# How a Two-Helix Minibinder Meets a VanZ-Like Protein

The target is a VanZ-like domain-containing protein from Neisseriaceae, possibly shown here as a single domain: MKFMKNKWFIFALMWFGLITYGLLRESSPDGVSLFPYFDKVAHFLLFFCQTWLLARAFLAAKMRVPYMSLWVVMLILAFGTECAQATLTTTRDADFWDGVADMFGASIALLFAQKASEIFTRQSDEKKA

The binder is a 63-residue minibinder with two helices joined by a loop, and it begins as: PEHVIAEIFATLFEGYKALDEVAEYVENNHDDDVDEDDVEKAVDSIMSSTLTRLISIVAKAAQ

The two are predicted to dock like this:
């Protein structure tokens, strides 16, 4: 099976582009404060979806989901986006709590992936039995 | 803002619970010929619905 060509990995790459654009574009400071904690909720949701799509791509390829590796990759992404925001934008410095929201979203997505993997593995084991 | 956070957590909980129900269905029917494609579609549908509801919560809060 070709991991790099399954549709879930393609969706993950497209979503990564959206994260990059959404988190790194110069925002409209006067027009973007939609409600308290919007930034934290956006970080959570973006990373939740990113992590799920990557994990689902492994499941589609009939591979074990590398939870620790994915968690580390998402940590690197969270760190990289905070550094990029601090150096490439003129609005605000890096915010540690954005990184916390990122990693919380990724962690919850991995819990969902673990459940999905359990479901798929149990069905596969029964077929082999 | 507490309503938004509460709705997000409720949506996550409901999504996870729905996955657990699929897991129970597969376990309870392990001797049956459960269609692998149907199980996959169920999991994907649950996750798509969960994400869509989360996006809807955020969009509604932004109005």
């Amino acid at each position: 099976m070709k991991f790099m060509k399954n549709k879930w990995f393609i969706f993950a790459l497209m979503w990564f582009g959206l994260i990059t654009y959404g988190l790194l574009r110069e925002s409209s400071p006067d027009g973007v404060s939609l409600f308290p904690y919007f930034d934290k909720v956006a970080h959570f949701l973006l990373f939740f979806c990113q992590t799920w799509l990557l994990a689902r791509a492994f499941l589609a390829a009939k591979m074990r989901v590398p939870y620790m590796s994915l968690w580390v990759v998402m940590l690197i992404l969270a760190f990289g986006t905070e550094c990029a925001q601090a150096t490439l934008t003129t609005t605000r410095d890096a915010d540690f709590w954005d990184g916390v929201a990122d990693m919380f979203g990724a962690s919850i997505a991995l819990l969902f992936a673990q459940k999905a993997s359990e479901i798929f593995t149990r069905q596969s084991d029964e077929k082999k039995a | 803002p507490e309503h938004v956070i509460a709705e997000i957590f409720a949506t996550l909980f409901e999504g996870y619970k729905a996955l657990d129900e699929v897991a129970e269905y597969v376990e309870n029917n392990h001797d049956d010929d459960v269609d692998e494609d149907d199980v996959e579609k169920a999991v994907d549908s649950i996750m798509s619905s969960t994400l869509t509801r989360l996006i809807s919560i955020v969009a509604k809060a932004a109005q």

The target's site is mostly greasy and aromatic. F44, F48, W52, F112 and F120 lie along its helices, and L34, F35, P36 and Y37 form a loop at one end. Around them sit basic residues, R56, K115, R122 and K127, with acidic E118 and E126 close by.

All structures and outcomes here are computed by a prediction model, not measured, and real binding may differ. Each mutant is compared with the current lead, the best design so far.

## Across both helices

Do the edits A23D, V34A and S49T do anything to binding at all? In the starting design, A23 lies against the target's I119, V34 makes a backbone hydrogen bond to Q123, and S49 touches nothing steadily.

Not really; the predicted effect is neutral, and the lead stays as it was. D23 gains salt bridges with the target's K115 and R122 but sits near acidic E118, and E27 loses its own salt bridge with R122. These changes may offset one another.

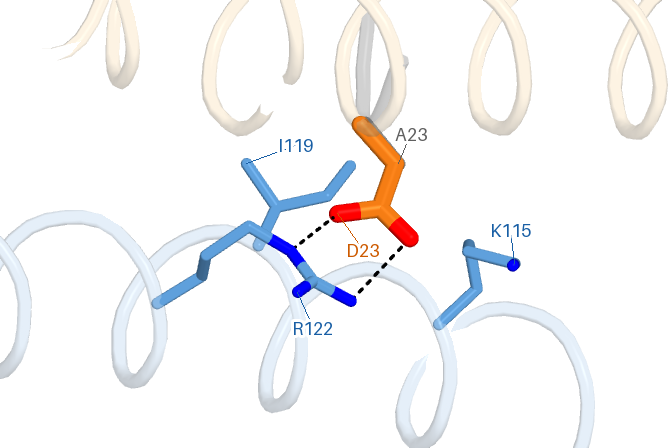
Close-up of A23D, with the old side chain gray, the new one orange, and target residues K115, I119 and R122 blue. Throughout, dashed lines are the polar contacts of just the one model drawn; the text counts only contacts that most of the models share.

Tell me whether I5L, L51F and A62S together leave the binder better or worse than the current lead. I5 has no steady contact, L51 meets the target's F48 and C49, and A62 rests on L34.

Neither; predicted binding looks about equal, and the edits are not kept. F51 trades F48 for W15, L5 only grazes V41, and S62 stays on L34. One greasy side chain replaces another at position 51, which probably explains the small effect.

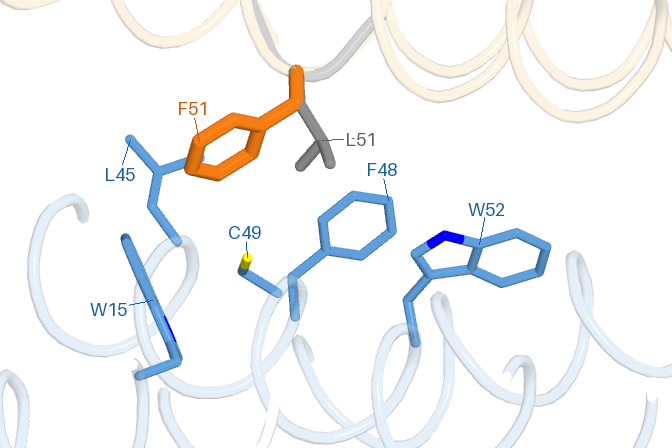
Close-up of L51F with target residues W15, L45, F48, C49 and W52.

Suppose F9Q, H30Y and V43T are introduced. F9 lies on the target's F104, H30 on E126, and V43 on I119 and F120. What happens to binding?

Probably little change at all, by prediction, so the lead stands. Q9 loses its steady contact, Y30 only brushes R122, and T43 keeps F120 but not I119. The contacts alone would suggest a loss, so they don't explain this result.

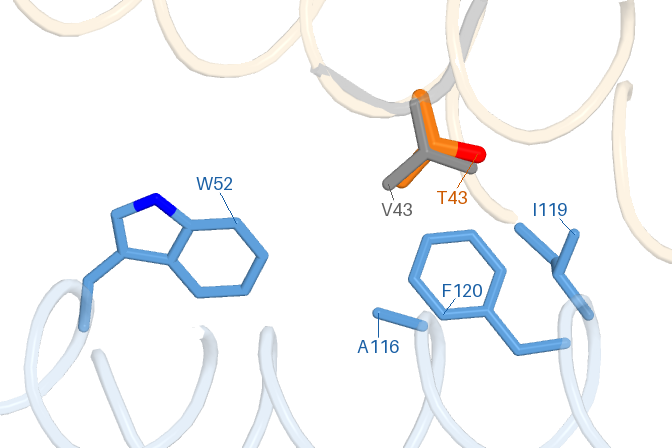
Close-up of V43T with target residues W52, A116, I119 and F120.

## The N-terminal end and the connecting loop

True or false: with P1S and I5F, the binder no longer binds the target as well as the current lead. P1 rests on the target's P36, and I5 still lacks a steady partner.

False; it is predicted to bind better, and both edits are carried forward. S1 keeps only a faint touch on P36, while F5 settles against Y37 and V41. A large aromatic side chain probably suits this greasy spot, though the two edits are not separated.

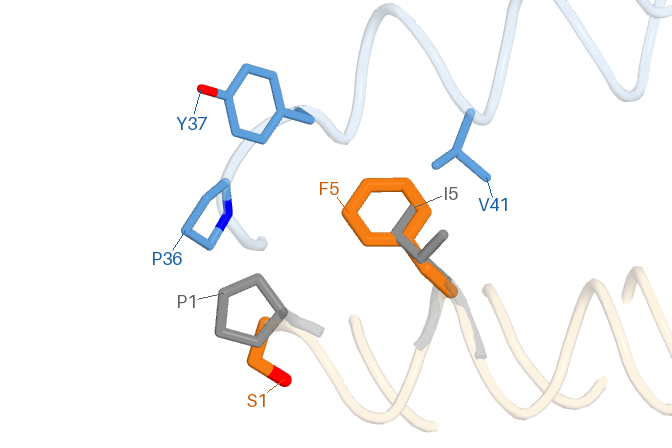
Close-up of I5F and P1S with target residues P36, Y37 and V41.

Do D32S, D35T and L54M do anything to binding? D32 touches nothing steadily, D35 makes a backbone hydrogen bond to the target's Q123, and L54 lies on L45 and F48.

Yes, they are predicted to strengthen it, and all three join the lead. M54 keeps both of its partners, S32 lightly touches K127, and T35 retains only a weak contact with Q123. The contacts don't account for the gain; thinning out a crowded run of acidic loop residues may help.

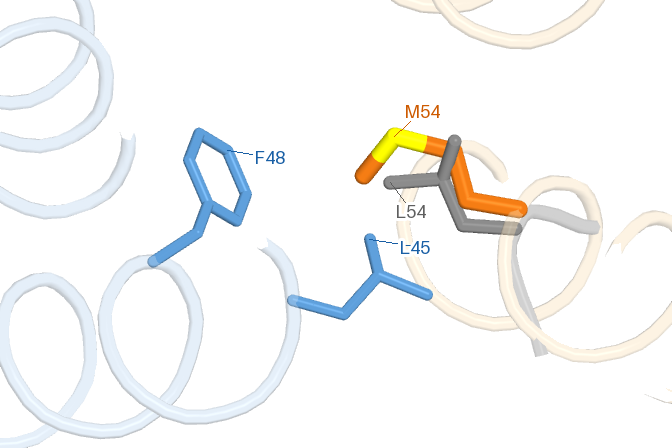
Close-up of L54M with target residues L45 and F48.

Tell me whether V4E, F5T and D33T leave the binder better or worse than the current lead. V4 grazes the target's V41, F5 sits on Y37 and V41, and D33 has no steady contact.

Much worse, by prediction, and the lead is unchanged. E4 now lies on F38, T5 has only a slight contact with V41, and T33 still touches nothing. Putting a charge and a small polar group where greasy side chains stood is the likely problem.

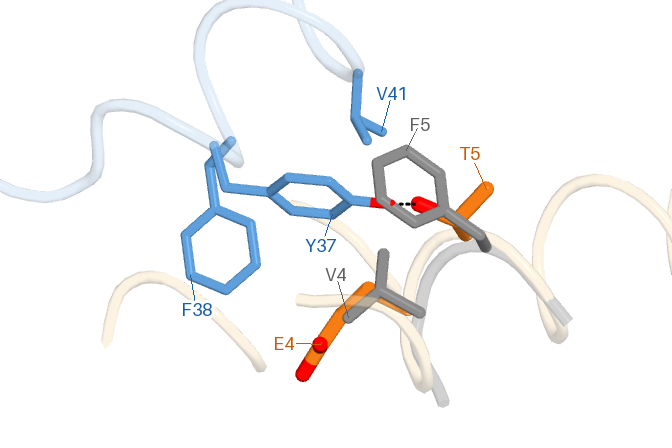
Close-up of F5T and V4E with target residues Y37, F38 and V41.

## Where the helices pass the target's basic residues

Suppose L19P, V26M and E40K are introduced. L19 meets the target's F112, K115 and I119; V26 meets R122 and Q123; E40 lies on F120 and forms salt bridges with R56 and K62. What happens to binding?

It is predicted to weaken, so none is kept. P19 and M26 retain only marginal contacts, and K40 keeps F120 but loses both salt bridges. Proline tends to disrupt helices, which may contribute, but the edits can't be told apart.

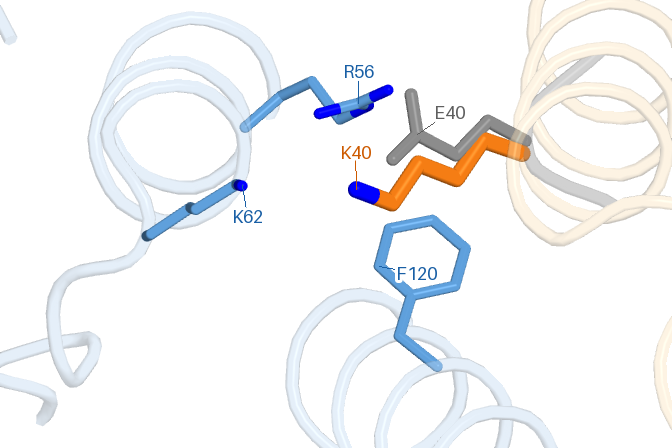
Close-up of E40K with target residues R56, K62 and F120.

True or false: with D44E, M54L and A62Y, the binder no longer binds the target as well as the current lead. D44 touches the target's W8 and pairs with R56, M54 lies on L45 and F48, and A62 on L34.

True; predicted binding is far weaker, and the lead stays put. E44 keeps W8 and the salt bridge, L54 loses F48, and Y62 remains on L34. These contacts don't explain so large a drop.

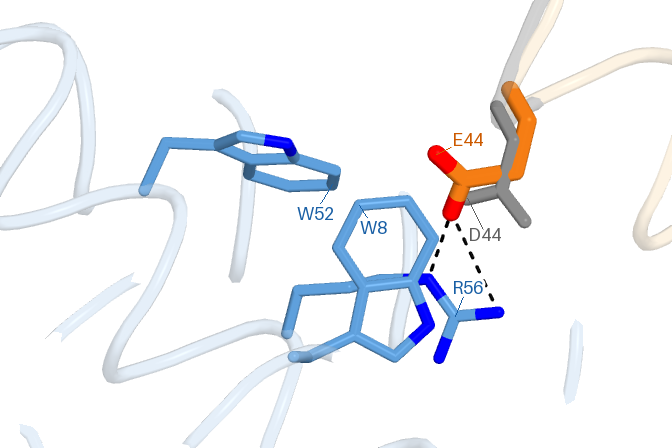
Close-up of D44E with target residues W8, W52 and R56.

Do V43T, V58I and A61I do anything to binding? V43 lies on the target's I119 and F120, V58 on F38, and A61 lightly touches F35.

Yes, they are predicted to weaken it, and the lead is retained. T43 loses I119, while I58 adds V41 and I61 presses more firmly on F35. Extra contact evidently doesn't guarantee a gain; the added bulk may fit poorly.

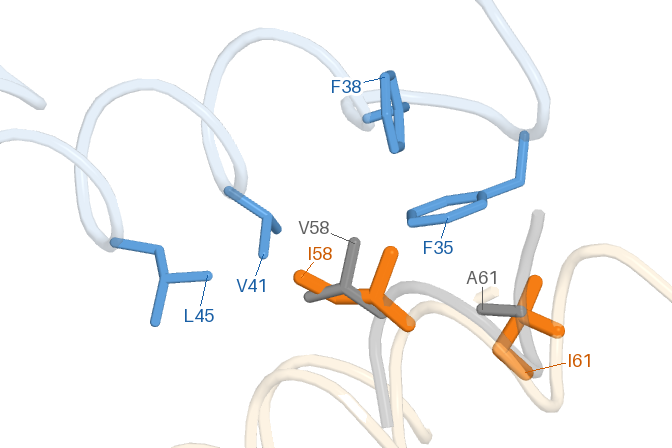
Close-up of V58I and A61I with target residues F35, F38, V41 and L45.

Tell me whether L19I, E40W and M47D leave the binder better or worse than the current lead. L19 and E40 have the partners described above, while M47 sits among the target's F48, W52 and F112.

Much worse, by prediction, and nothing is carried forward. The model can't place the new side chains reliably, so their contacts can't be read. A charged aspartate amid three aromatics is a likely contributor.

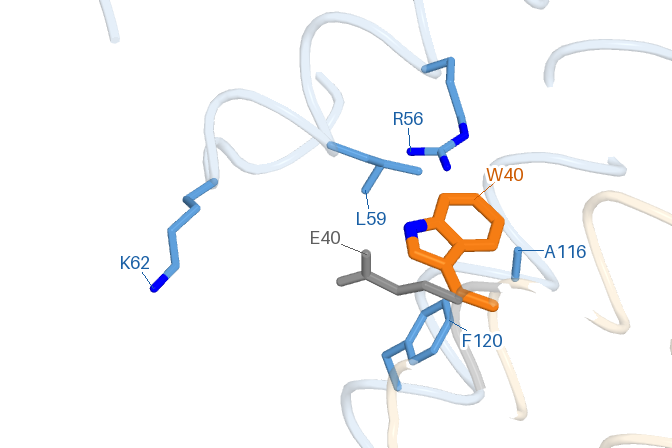
Close-up of E40W with target residues R56, L59, K62, A116 and F120.

## The inner face of helix 1

Suppose L12I, V26I and E27Q are introduced. L12 touches the target's F44, F48 and F112; V26 touches R122 and Q123; E27 forms a salt bridge with R122. What happens to binding?

Probably little change, according to the prediction, so the lead stands. I12 gives up F48, I26 keeps both partners, and Q27 holds R122 by a hydrogen bond. The replacements at 12 and 26 are similarly greasy, which may be why they are tolerated.

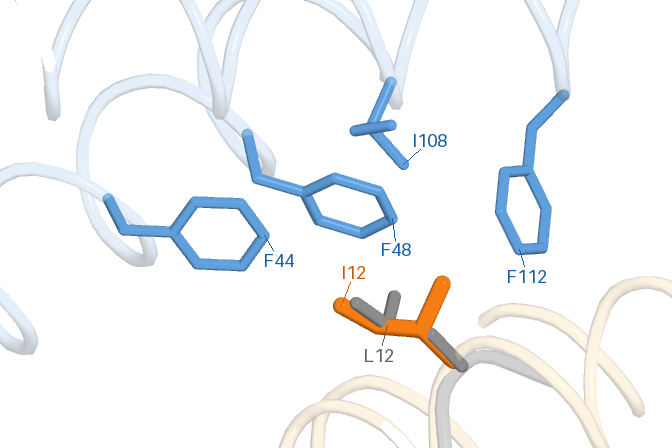
Close-up of L12I with target residues F44, F48, I108 and F112.

True or false: with F5Q, Y16F and A62H, the binder no longer binds the target as well as the current lead. F5 lies on the target's Y37 and V41, Y16 on F112 and K115, and A62 on L34.

True; it is predicted to bind less well, and the edits are dropped. Q5 barely reaches V41, F16 keeps its partners, and H62 moves to Y37, with its side chain hydrogen-bonded to that residue's backbone. Losing the aromatic group at position 5 may be the main cost.

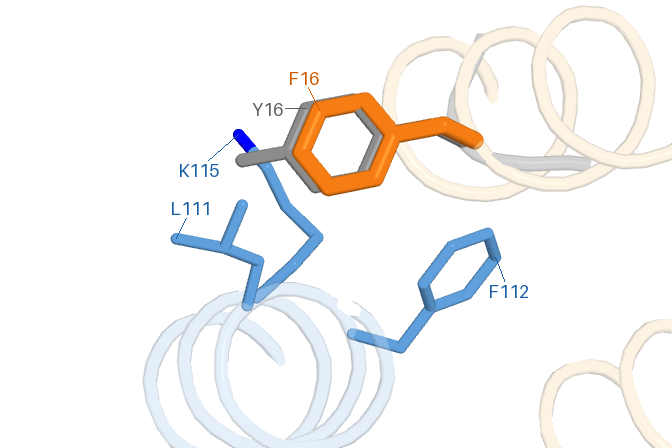
Close-up of Y16F with target residues L111, F112 and K115.

Do L12Y and L19F do anything to binding? L12 meets the target's F44, F48 and F112, and L19 meets F112, K115 and I119.

Yes, they are predicted to weaken it greatly, and the lead keeps both leucines. Y12 swaps F44 and F48 for I108, while F19 reaches W52 and A116 but loses I119. The larger rings may simply be too big for these places.

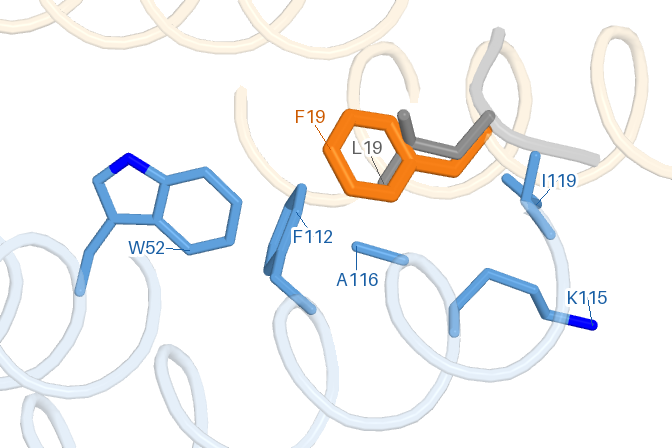
Close-up of L19F with target residues W52, F112, K115, A116 and I119.

Tell me whether I8Y, V26T and E40L leave the binder better or worse than the current lead. I8 grazes the target's F44, V26 lies on R122 and Q123, and E40 pairs with R56 and K62 beside F120.

Much worse, by prediction, so all three are set aside. Y8's side chain hydrogen-bonds to the backbone of V41 and L45, T26 makes only slight contacts, and L40 keeps F120 without the salt bridges. New bonds at position 8 evidently don't make up for the rest, and the contacts don't settle which edit costs most.

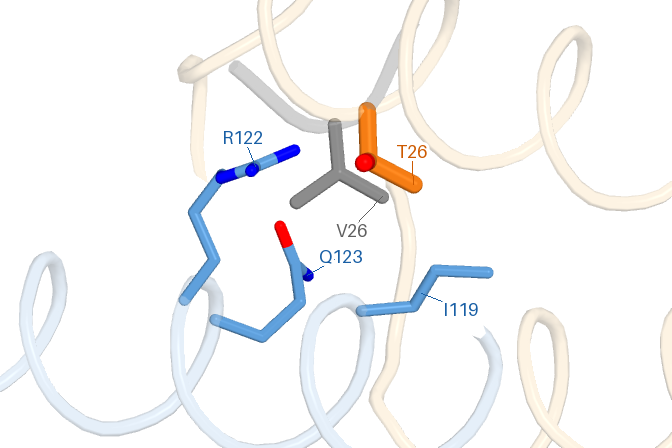
Close-up of V26T with target residues I119, R122 and Q123.

## The charged and greasy faces of helix 2

Suppose E36R and D44R are introduced. E36 pairs with the target's K62, and D44 pairs with R56 beside W8. What happens to binding?

It is predicted to weaken severely, and the lead keeps both acids. R36 turns to F120, while R44 stays on W8 but now has K7 and R56 close by. Replacing acid with base next to basic residues likely creates repulsion.

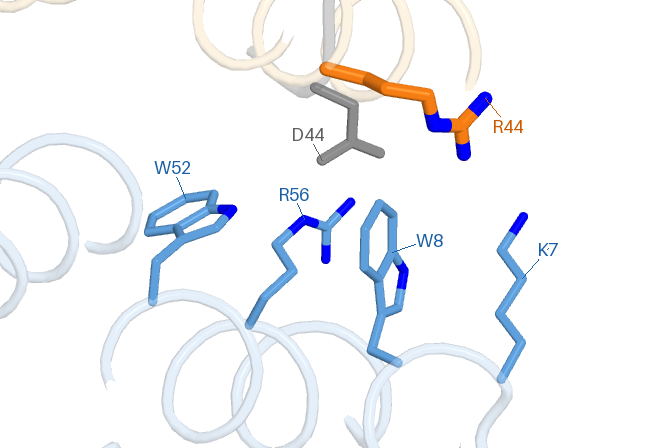
Close-up of D44R with target residues K7, W8, W52 and R56.

True or false: with F9D, M54W and A62L, the binder no longer binds the target as well as the current lead. F9 lies on the target's F104, M54 on L45 and F48, and A62 on L34.

True; predicted binding is far weaker, so the lead stays. D9 has no steady contact, W54 adds F44, and L62 adds F35. Neutral Q9 lost F104 too, without apparent harm in its mutant, so a charge at 9 or the bulk of W54 may matter more.

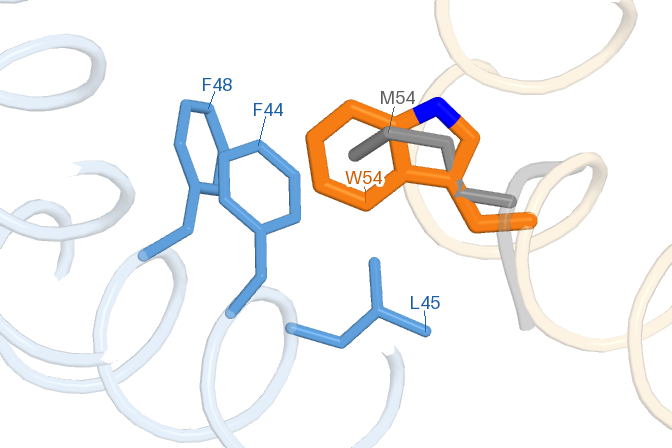
Close-up of M54W with target residues F44, L45 and F48.

Do A23D, E36D and L51F do anything to binding? A23 lies on the target's I119, E36 pairs with K62, and L51 touches F48 and C49.

Yes, they are predicted to strengthen it, and all three are carried forward. D23 pairs with K115 and R122, D36 hydrogen-bonds to Q123, and F51 reaches W15, L45, F48 and C49. Acid near basic residues and an aromatic ring in a greasy area both make sense, but the credit is shared.

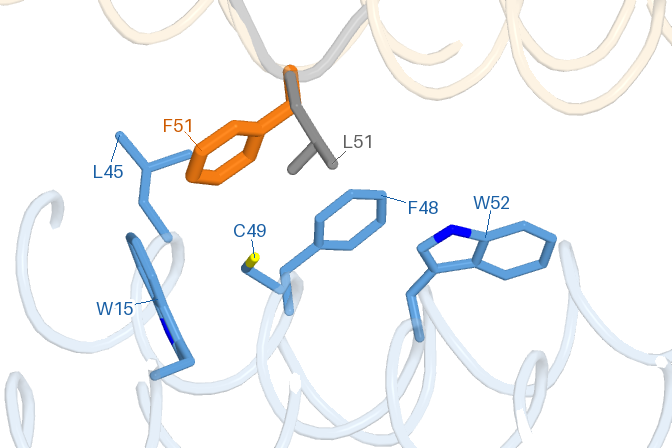
Close-up of L51F with target residues W15, L45, F48, C49 and W52.

Tell me whether E21A, D36E and E40A leave the binder better or worse than the current lead. E21 has no steady contact, D36 hydrogen-bonds to the target's Q123, and E40 pairs with R56 beside F120.

Neither; predicted binding looks about equal, and the lead is unchanged. A21 still touches nothing, E36 pairs with K62 again, and A40 retains F120. The salt bridge at 40 may therefore matter less than it appears.

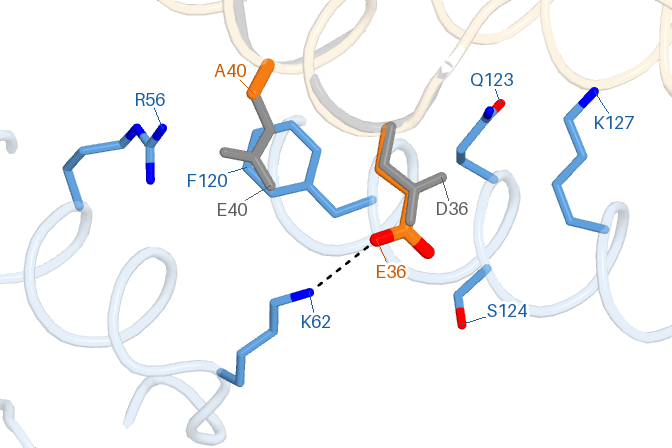
Close-up of D36E and E40A with target residues R56, K62, F120, Q123, S124 and K127.

Suppose S1M, D36H and M47F are introduced. S1 grazes the target's F35 and P36, D36 hydrogen-bonds to Q123, and M47 lies on F48, W52 and F112. What happens to binding?

It is predicted to weaken greatly, so none is kept. M1 holds F35 and P36 more firmly, H36 keeps its hydrogen bond, and F47 loses F112. The rigid ring at 47 may fit less well than flexible methionine.

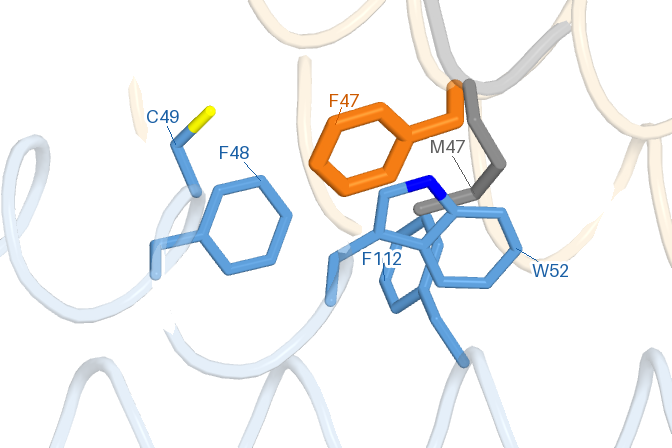
Close-up of M47F with target residues F48, C49, W52 and F112.

## What this target wants from a binder

The final design carries P1S, I5F, A23D, D32S, D35T, E36D, L51F and L54M, and is predicted to bind far better than the start: SEHVFAEIFATLFEGYKALDEVDEYVENNHDSDVTDDDVEKAVDSIMSSTFTRMISIVAKAAQ

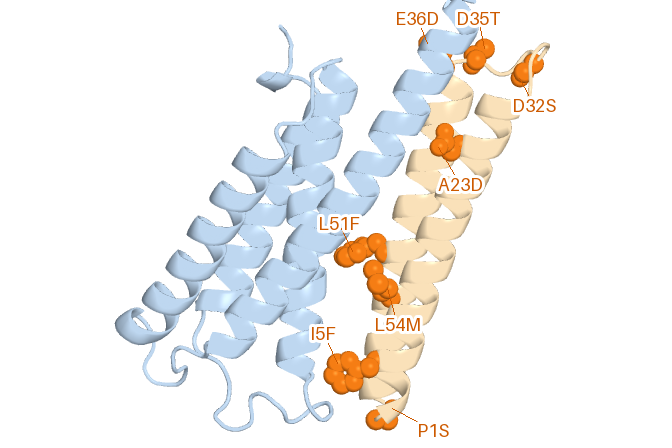
The whole final complex, with the target pale blue, the binder pale orange, and side chains that differ from the start as orange spheres.

The predictions favor a greasy core that is well fitted rather than merely large. Binder positions 12, 19, 47 and 54 face the target's aromatic helices, and suit leucine or methionine: the mutants with bigger rings there all fare much worse, though always alongside other edits. Positions 5 and 51 are where phenylalanine appears in improved designs, and polar replacements at 5 appear only in weaker ones.

Acids suit the basic rim. Aspartate at 44 faces R56, and the mutants carrying arginine or even glutamate there are much weaker. Aspartate at 23 faces K115 and R122; it looks neutral in one combination and helpful in another. At 36, either acid seems acceptable, while arginine and histidine occur only in much weaker mutants. Position 40 tolerates alanine in one mutant, but lysine, leucine and tryptophan all coincide with losses.

What to avoid, then, is charge within the aromatic core, base beside the target's basic residues, and bulk added only to gain contacts. Most edits were tested together, so these remain leanings, not proofs.